# Interface variants of a minibinder against shikimate kinase

The starting design was a 93-residue, four-helix minibinder modelled against shikimate kinase from Propionibacteriales, which it met mainly through its second and third helices.

Target sequence: MHVVLLVGPQAVGKMSVGRRLCARTGYRLHHNHAAIEALLETFRWDEPAFGRLKDEIRRRVVEEAVAADLPGLVLTFVWAFDVPGDAEVARAMLAPAVDAGVRVDVVELWADEATRLTREGTAERLEAKASKRDQEFARQDLVQSGRRHRLSTDAEHPLPLDLPHLRLDTSALTADQAAALICERLGLVTSGATPPPRAGARSERPGVDQSE

Starting design: SEEAKRDIKNFINRVRKIIDDYLEGKISYKQFKEKLEDALDDLVDGIGGKYGNFIDAMEVLFGGVYKSKEDAEKLKKKFEKVAEQGLERVENQ

Co-folded model of the target and the binder:
Amino acid sequence: MHVVLLVGPQAVGKMSVGRRLCARTGYRLHHNHAAIEALLETFRWDEPAFGRLKDEIRRRVVEEAVAADLPGLVLTFVWAFDVPGDAEVARAMLAPAVDAGVRVDVVELWADEATRLTREGTAERLEAKASKRDQEFARQDLVQSGRRHRLSTDAEHPLPLDLPHLRLDTSALTADQAAALICERLGLVTSGATPPPRAGARSERPGVDQSE
Amino acid sequence: SEEAKRDIKNFINRVRKIIDDYLEGKISYKQFKEKLEDALDDLVDGIGGKYGNFIDAMEVLFGGVYKSKEDAEKLKKKFEKVAEQGLERVENQ
């Protein structure tokens, strides 16, 4: 059994890459969106029960996937690497797999600022940041580059887990190309995969996909 | 904490504008989705995981498919409900 944790900002298209990776490998995706939607019917997001149940369901899915000896499980997580609490959430989520001796890989999806600026609406994004407050904030941020890297690792701020870590530059890759590269780098078998139920999913650049 | 409160308020106003621009036909669906993703990434970059549950709720909302005007209006209603809860929490701290 194999657990793959996809991390990175929304703009790199973690879910699109995750869907393509599952299509190629026969692994199963758990992005927790359906569970969160169900919880929001009962709980406000600011109630302690929402946070506890959200984290518990994700951990229990990992635990049950390990107990069932699934071929593999792909998870997504938005990780603020300079926040110790996020490292604890990630560690707790993966603990059932790590404690069972299951193969666990953390795959970080990354795109540099220049590549993000080539997306449609680049000028509009800069103008959206150019509100009176955002203009002042953006000018000051030229000196404080650390904020732009909270969603990625670097040489001074490595992954705060003792797990295998693949950092993948997605700047010139479609979601399907990123998934293919993950399979190559991790040595994954890419045959016999069942097509996703949503066969119309886009596989162009990350962030263009229709998610469910 | 005061910075995080300001960042959440600015995020909410930014998303309101993005949804309204889409409803008014000023931006394409592709631009709409990209702008929502960028807004959420910028919020997480500014506050980190401090409001992780709010970020998770917004990720779910933004992950939906809202190609029709009717669907985008439903998103706006859901967004305002979650955002109002966020503003209430910020004001009570």
């Amino acid at each position: 059994m194999h657990v793959v944790l996809l991390v990175g900002p929304q703009a790199v298209g973690k879910m699109s890459v995750g869907r393509r990776l599952c299509a190629r490998t026969g692994y199963r995706l758990h992005h927790n969106h359906a569970a969160i939607e169900a919880l929001l019917e009962t709980f406000r997001w600011d109630e302690p029960a929402f946070g506890r149940l959200k984290d518990e369901i994700r951990r229990r899915v990992v635990e049950e996937a390990v107990a069932a000896d699934l071929p593999g499980l792909v998870l997504t997580f938005v990780w603020a690497f300079d926040v110790p609490g996020d490292a604890e959430v990630a560690r707790a989520m993966l603990a059932p797999a790590v404690d069972a001796g299951v193969r666990v890989d953390v795959v970080e999806l990354w795109a540099d600022e220049a590549t993000r600026l080539t997306r449609e609406g680049t000028a509009e994004r800069l103008e959206a940041k150019a509100s009176k407050r955002d203009q002042e904030f953006a000018r000051q941020d030229l000196v404080q580059s650390g904020r732009r890297h909270r969603l990625s690792t670097d040489a001074e701020h490595p992954l705060p887990l003792d797990l295998p870590h693949l950092r993948l530059d997605t700047s010139a890759l479609t979601a399907d190309q990123a998934a293919a590269l993950i399979c190559e780098r991790l040595g994954l078998v890419t045959s016999g995969a069942t097509p996703p139920p949503r066969a119309g999913a886009r596989s162009e650049r990350p962030g263009v996909d229709q998610s469910e | 904490s005061e910075e995080a409160k300001r960042d959440i308020k600015n995020f909410i106003n930014r998303v309101r504008k993005i949804i309204d621009d889409y409803l008014e036909g000023k931006i394409s669906y592709k631009q709409f989705k990209e702008k929502l993703e960028d807004a959420l990434d910028d919020l997480v970059d500014g506050i980190g995981g401090k409001y992780g549950n709010f970020i998770d709720a917004m990720e779910v909302l933004f992950g939906g498919v809202y190609k029709s005007k009717e669907d985008a209006e439903k998103l706006k209603k859901k967004f305002e409900k979650v955002a109002e809860q966020g503003l209430e929490r910020v004001e009570n701290q």

On binder helix 2, D41 hydrogen-bonded to the backbone of target Q10 and A11, V44 rested against target V78 and L151, and nearby acidic residues paired with target R119 and R125. Helix 3 lay across target H33, I36 and L40, and joined helix 4 in flanking target W45. Nothing was assayed, so all structures and binding effects described here are computed predictions.

## 1. Q31H

Binder Q31, on helix 2, lay against target E120 and hydrogen-bonded to E124. Q31H rendered the binder neither more nor less potent in predicted binding. The histidine found no lasting partner and the pose shifted, suggesting that the glutamine's contacts were dispensable.

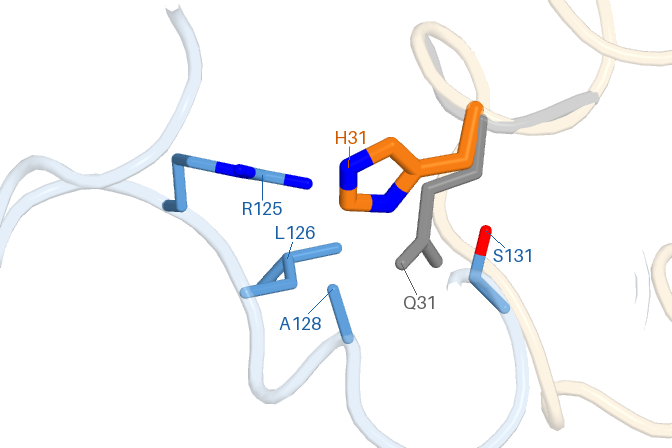
Q31H near target R125, A128 and S131, with the old binder laid onto the new pose, the old side chain gray, the new one orange and target residues blue. The close-ups each come from a single predicted structure, whose polar contacts are dashed; the discussion ignores those that don't recur across predictions.

## 2. N10D+D38L

Binder N10, on helix 1, had no persistent target contact, whereas D38, on helix 2, formed salt bridges with target R119 and R125. In the model, the swaps appeared to leave binding no better or worse. D10 stayed free and L38 only grazed target E120, so the bridges from position 38 seemed to contribute little.

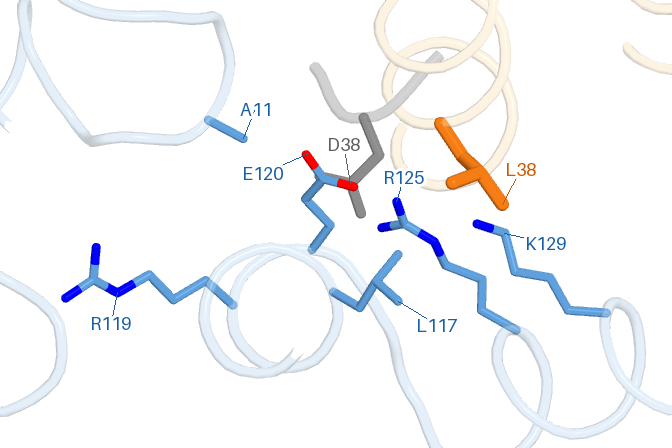
D38L among target R119, E120, R125 and K129.

## 3. D41V+G48E

Binder D41 sat against target P9 and Q10 and bonded to the backbone of Q10 and A11, while the binder's loop residue G48 brushed target A80. Carrying both swaps, the mutant was predicted to bind far more weakly than the current lead, still the starting design. It could not be placed reliably on the target. Valine's side chain cannot accept hydrogen bonds from backbone amides, a plausible cause, although replacing a flexible loop glycine may also have mattered.

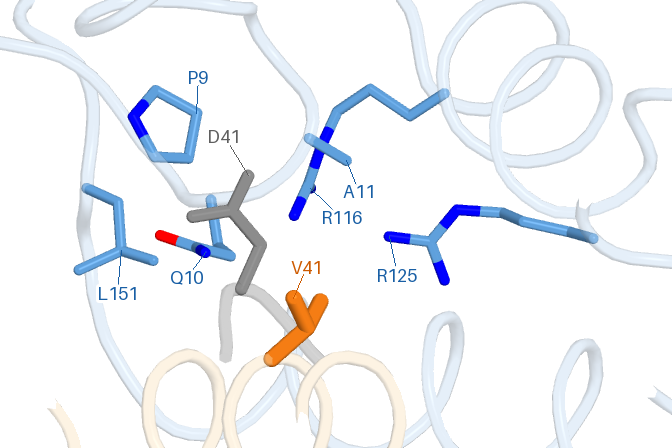
D41V beside target P9, Q10 and A11.

## 4. K35Y

Binder K35, on helix 2, formed a salt bridge with target E124. The modelled interface after K35Y was plausibly as stable as before. The tyrosine leaned on target Q135, and in a shifted pose binder D7 paired with target R147, so new contacts may have offset those lost.

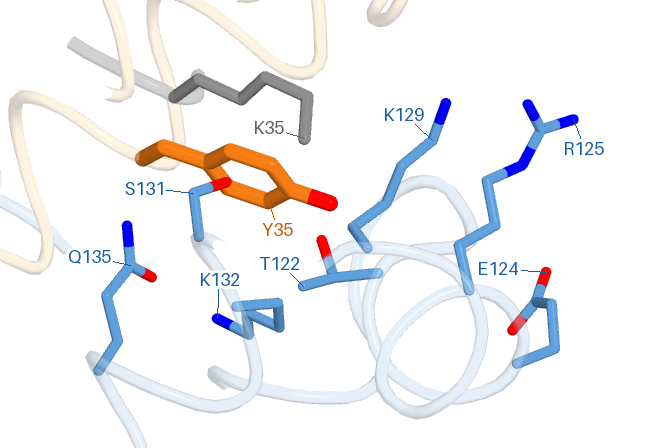
K35Y with target E124, S131 and Q135.

## 5. A57L

Binder A57, on helix 3, touched target L40. With A57L, the mutant ranked alongside the current lead in predicted binding. Leucine reached target W45 as well as L40, but binder N53 and R89 lost their contact with that tryptophan, so packing was perhaps merely redistributed.

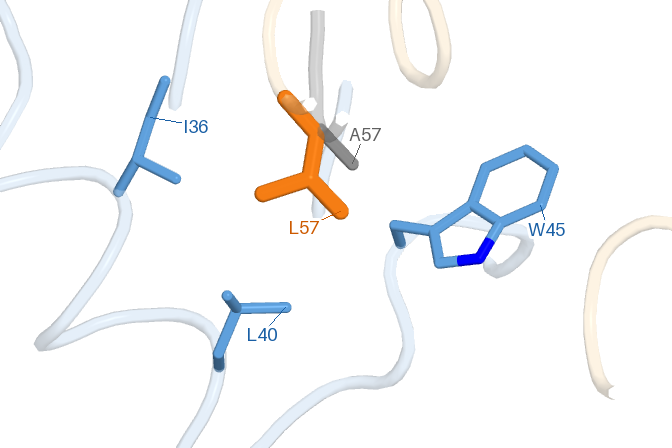
A57L facing target I36, L40 and W45.

## 6. E37H

Binder E37, on helix 2, lay against target Q10 and formed a salt bridge with R119. E37H rendered the binder less potent in the prediction, and the starting design was retained. No dependable pose emerged, leaving the loss of the charge pair as only a tentative explanation.

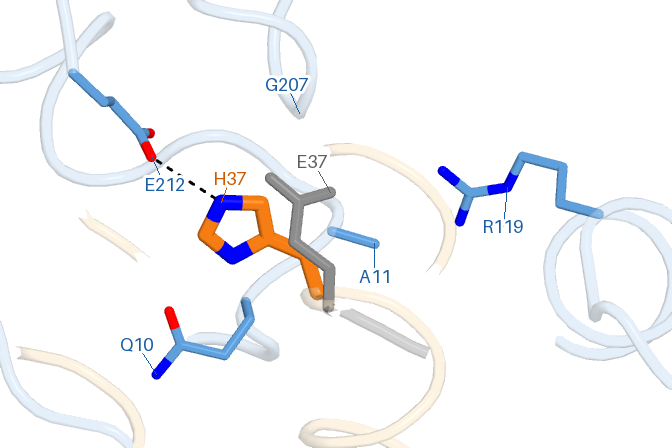
E37H near target Q10, A11 and R119.

## 7. V60A

Binder V60, on helix 3, contacted target H33, I36 and E37. In the model, V60A appeared to leave the design far better at binding, and it became the current lead. Alanine still touched target H33 and I36, while binder E59 gained contact with target V78, and binder L61 with target E37. The smaller side chain, which also suits a helix better than branched valine, probably let helix 3 settle closer.

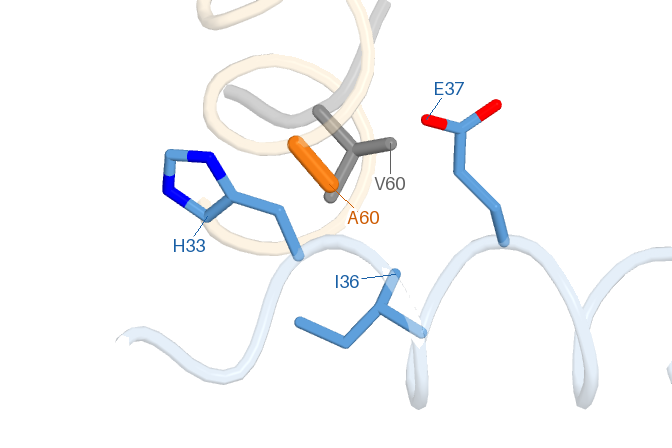
V60A against target H33, I36 and E37.

## 8. R14V+A60Q

Binder R14, on helix 1, touched target A128 and lay near the similarly charged R125, while binder A60 faced target H33 and I36. Carrying R14V+A60Q, the mutant was expected to be a far weaker binder than the current lead. V14 had no regular partner, Q60 extended to target E37, and the pose moved, breaking salt bridges to target R119 and R125. Crowding at position 60 was a likely cause, though neither swap was tested alone.

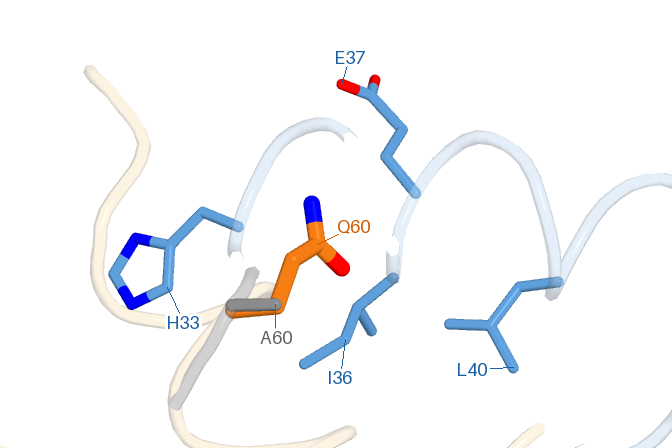
A60Q with target H33, I36, E37 and L40.

## 9. A60S

Binder A60 presented a methyl group to target H33 and I36. The computed interface after A60S was plausibly far less stable. Serine kept both contacts and hydrogen-bonded to the H33 backbone, but binder V44 parted from target L151, and binder E59 from target K14. Small size was apparently not enough, and the new bond may not have repaid the cost of stripping water from a hydroxyl.

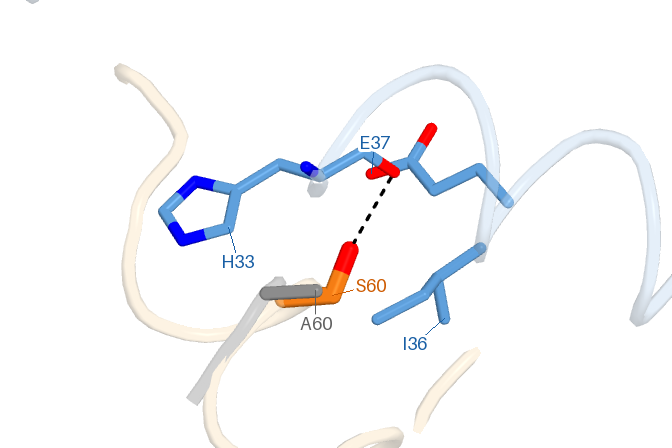
A60S beside target H33, I36 and E37.

## 10. E37L

In the current lead, binder E37 still touched target Q10 and paired with R119. With E37L, the mutant ranked below that lead in predicted binding. Leucine made no sustained contact, the pose shifted, and binder D38 also lost its bridge to target R119. A branched hydrocarbon presumably could not replace glutamate on this polar surface.

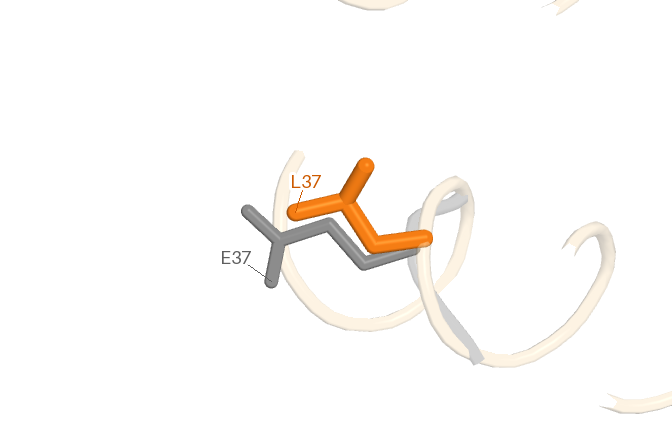
E37L, with the old binder laid onto the new pose and no target residue close enough to draw.

## 11. D45Q

Binder D45, late in helix 2, touched target L151 and made a backbone hydrogen bond with R150. D45Q rendered the binder more potent in the prediction and joined V60A in the current lead. In an altered pose, Q45 kept the L151 contact, hydrogen-bonded to target R148 and paired backbone to backbone with H149. The longer, neutral amide seemed to fit this target loop better, even though binder K35 and D42 lost salt bridges.

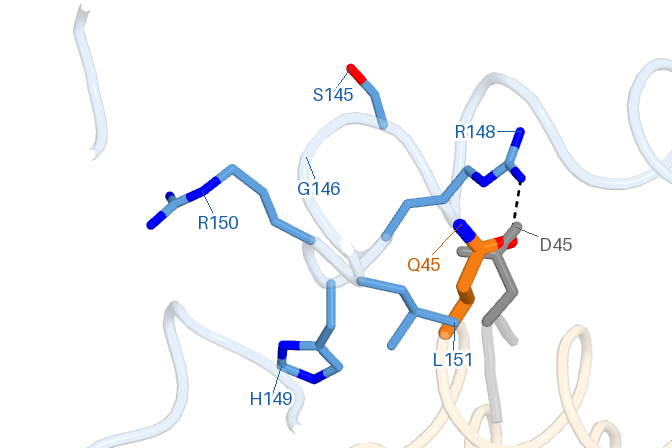
D45Q along target R148, H149, R150 and L151.

## 12. E37R

Binder E37 now touched target Q10 without bridging to R119. In the model, E37R appeared to leave binding no better or worse. Arginine maintained the Q10 contact as the pose moved. With no salt bridge left to lose, a long, flexible side chain may have sufficed regardless of charge.

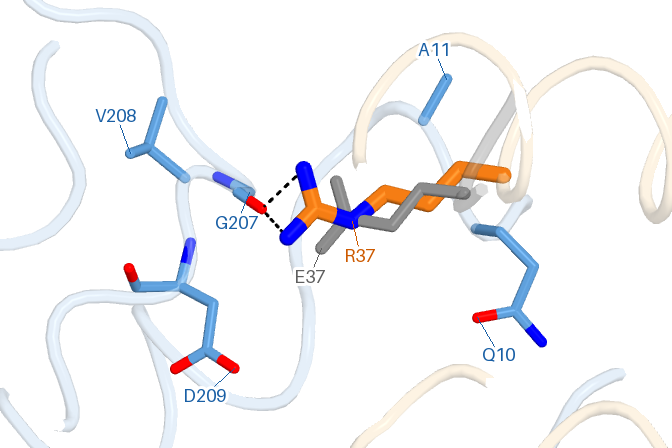
E37R near target Q10, A11 and D209.

## 13. K30R+G86Q

Binder K30, on helix 2, had no stable contact in the current lead, and G86, on helix 4, skimmed target W45. Carrying both swaps, the mutant was predicted to be a weaker binder than that lead. R30 scarcely reached target V208, while Q86 pressed on target W45 and binder Y51 lost its contact there. Glutamine may have disturbed the packing around the indole, but its effect was not isolated.

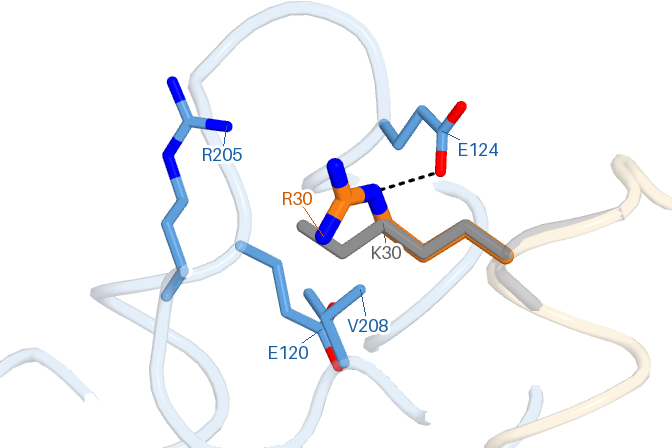
K30R near target E120, E124 and V208, with the old binder laid onto the new pose.

## 14. E34H+E37M

On helix 2, binder E34 lightly touched target R119 and E120, and binder E37 rested on target Q10. The modelled interface after E34H+E37M was plausibly as stable as before. H34 brushed target E120 and M37 preserved the Q10 contact, again suggesting that a long, flexible side chain could serve in this background.

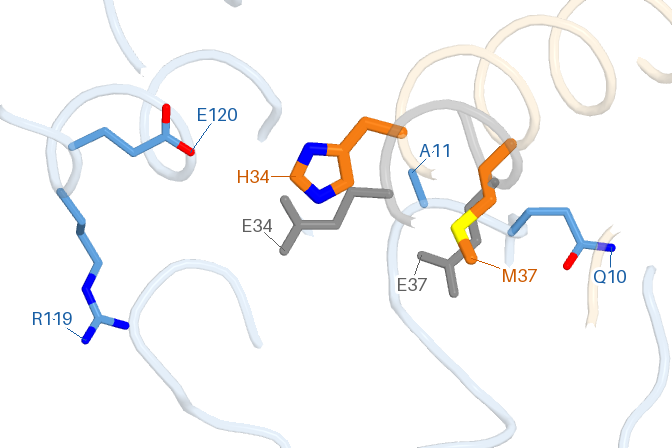
E34H+E37M with target Q10, A11, R119 and E120.

## 15. I47H

Binder I47, at the end of helix 2, made marginal contact with target H149. With I47H, the mutant ranked below the current lead in expected binding. Histidine gained a hydrogen bond to target R147, while binder Q31 lost touch with target R125. These contacts did not clearly explain the decline.

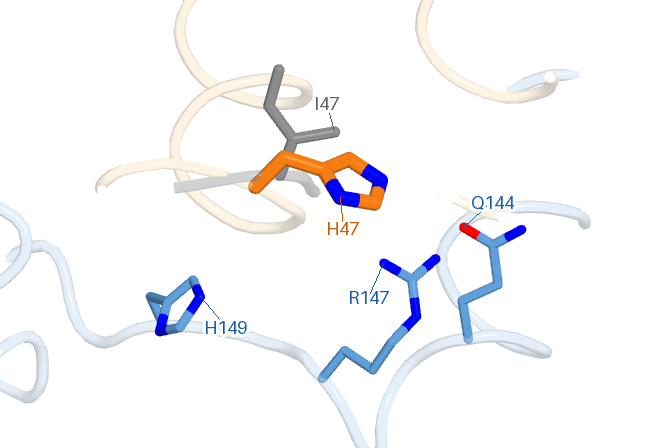
I47H beside target Q144, R147 and H149.

## 16. G86A+R89V

On helix 4, binder G86 only just reached target W45, and binder R89 lay against it. G86A+R89V rendered the binder more potent in the prediction, and both swaps entered the current lead. A86 and V89 each contacted W45, and V89 also met target D46, although binder Q85 drew away from the tryptophan. Compact nonpolar groups probably suited the indole, and alanine may have steadied the helix, but the gain could not be assigned to either swap.

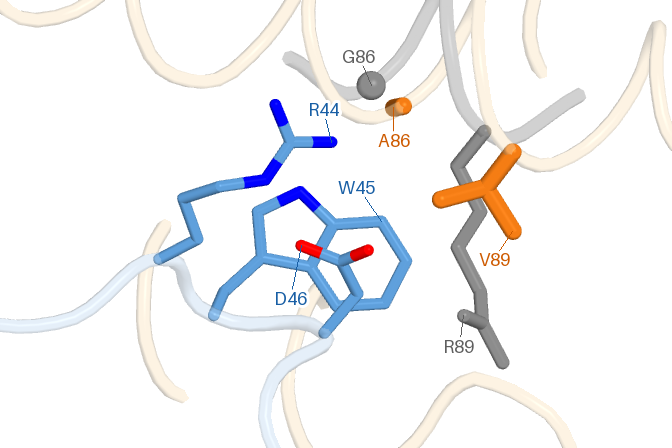
G86A+R89V around target R44, W45 and D46.

## 17. Q31H

In the current lead, binder Q31 rested against target E124. In the model, Q31H again appeared to leave binding no better or worse, and it was not kept. Histidine held no consistent contact, reinforcing the inference that this position was peripheral.

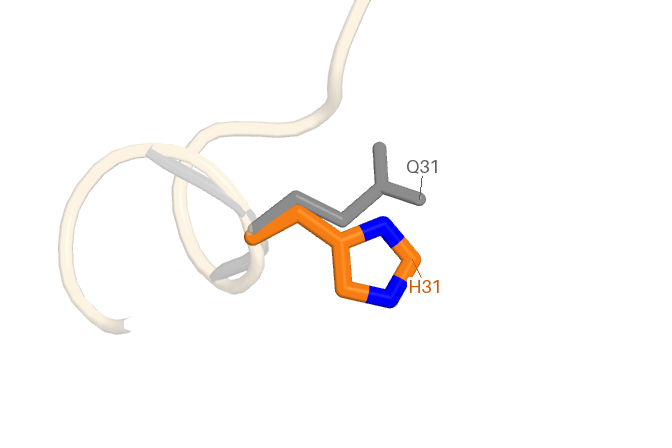
Q31H, with the old binder laid onto the new pose and no target residue within drawing distance.

## 18. D56N

Binder D56, on helix 3, lay against target K54 and formed a salt bridge with it. Carrying D56N, the mutant was predicted to bind much like the current lead, which was retained. Asparagine kept the contact without the charge pair, while binder E37 and D38 regained bridges to target R119, possibly in compensation.

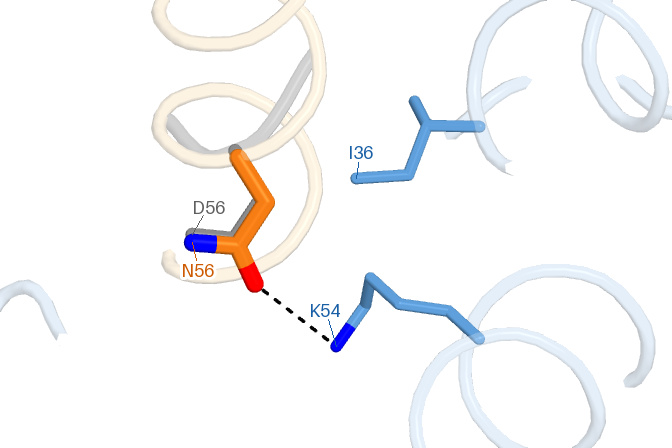
D56N with target I36 and K54.

## The highest-ranked design and the target's preferences

The best design carried D45Q+V60A+G86A+R89V. It ranked far above the start in predicted binding, with a confidently modelled interface.

Final sequence: SEEAKRDIKNFINRVRKIIDDYLEGKISYKQFKEKLEDALDDLVQGIGGKYGNFIDAMEALFGGVYKSKEDAEKLKKKFEKVAEQALEVVENQ

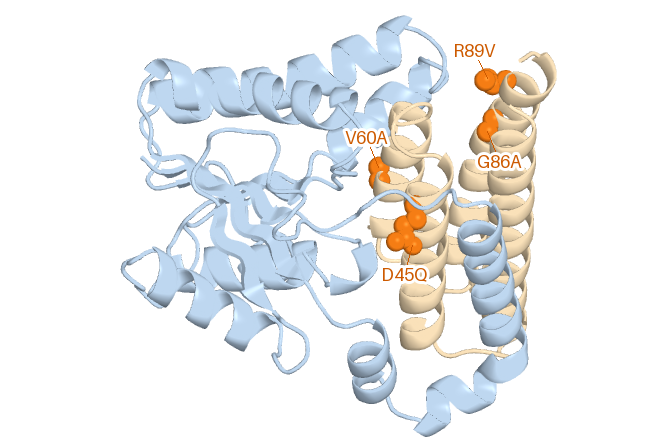
The final complex, with the target pale blue, the binder pale orange and side chains that differ from the start as orange spheres.

The predictions most clearly favored a small, nonpolar residue at binder position 60, facing target H33 and I36, where alanine far outranked valine and serine. They preferred glutamine to aspartate at binder position 45, against the target loop from R148 to L151. Around target W45 they favored the compact pair A86 and V89, alongside binder Y51, F54 and V82. Binder D41 kept its hydrogen bonds to the backbone of target Q10 and A11 and seemed worth preserving, although it was changed only together with G48.

The predictions argued against histidine at binder position 47, against leucine or histidine at 37 while its glutamate bridged to target R119, and, less certainly, against glutamine at 60 or 86. Swaps at binder positions 31, 34, 35, 38, 56 and 57 made little difference. Overall, the modelled target favored close-fitting nonpolar side chains and well-placed hydrogen bonds over added bulk, and tolerated the loss of several salt bridges.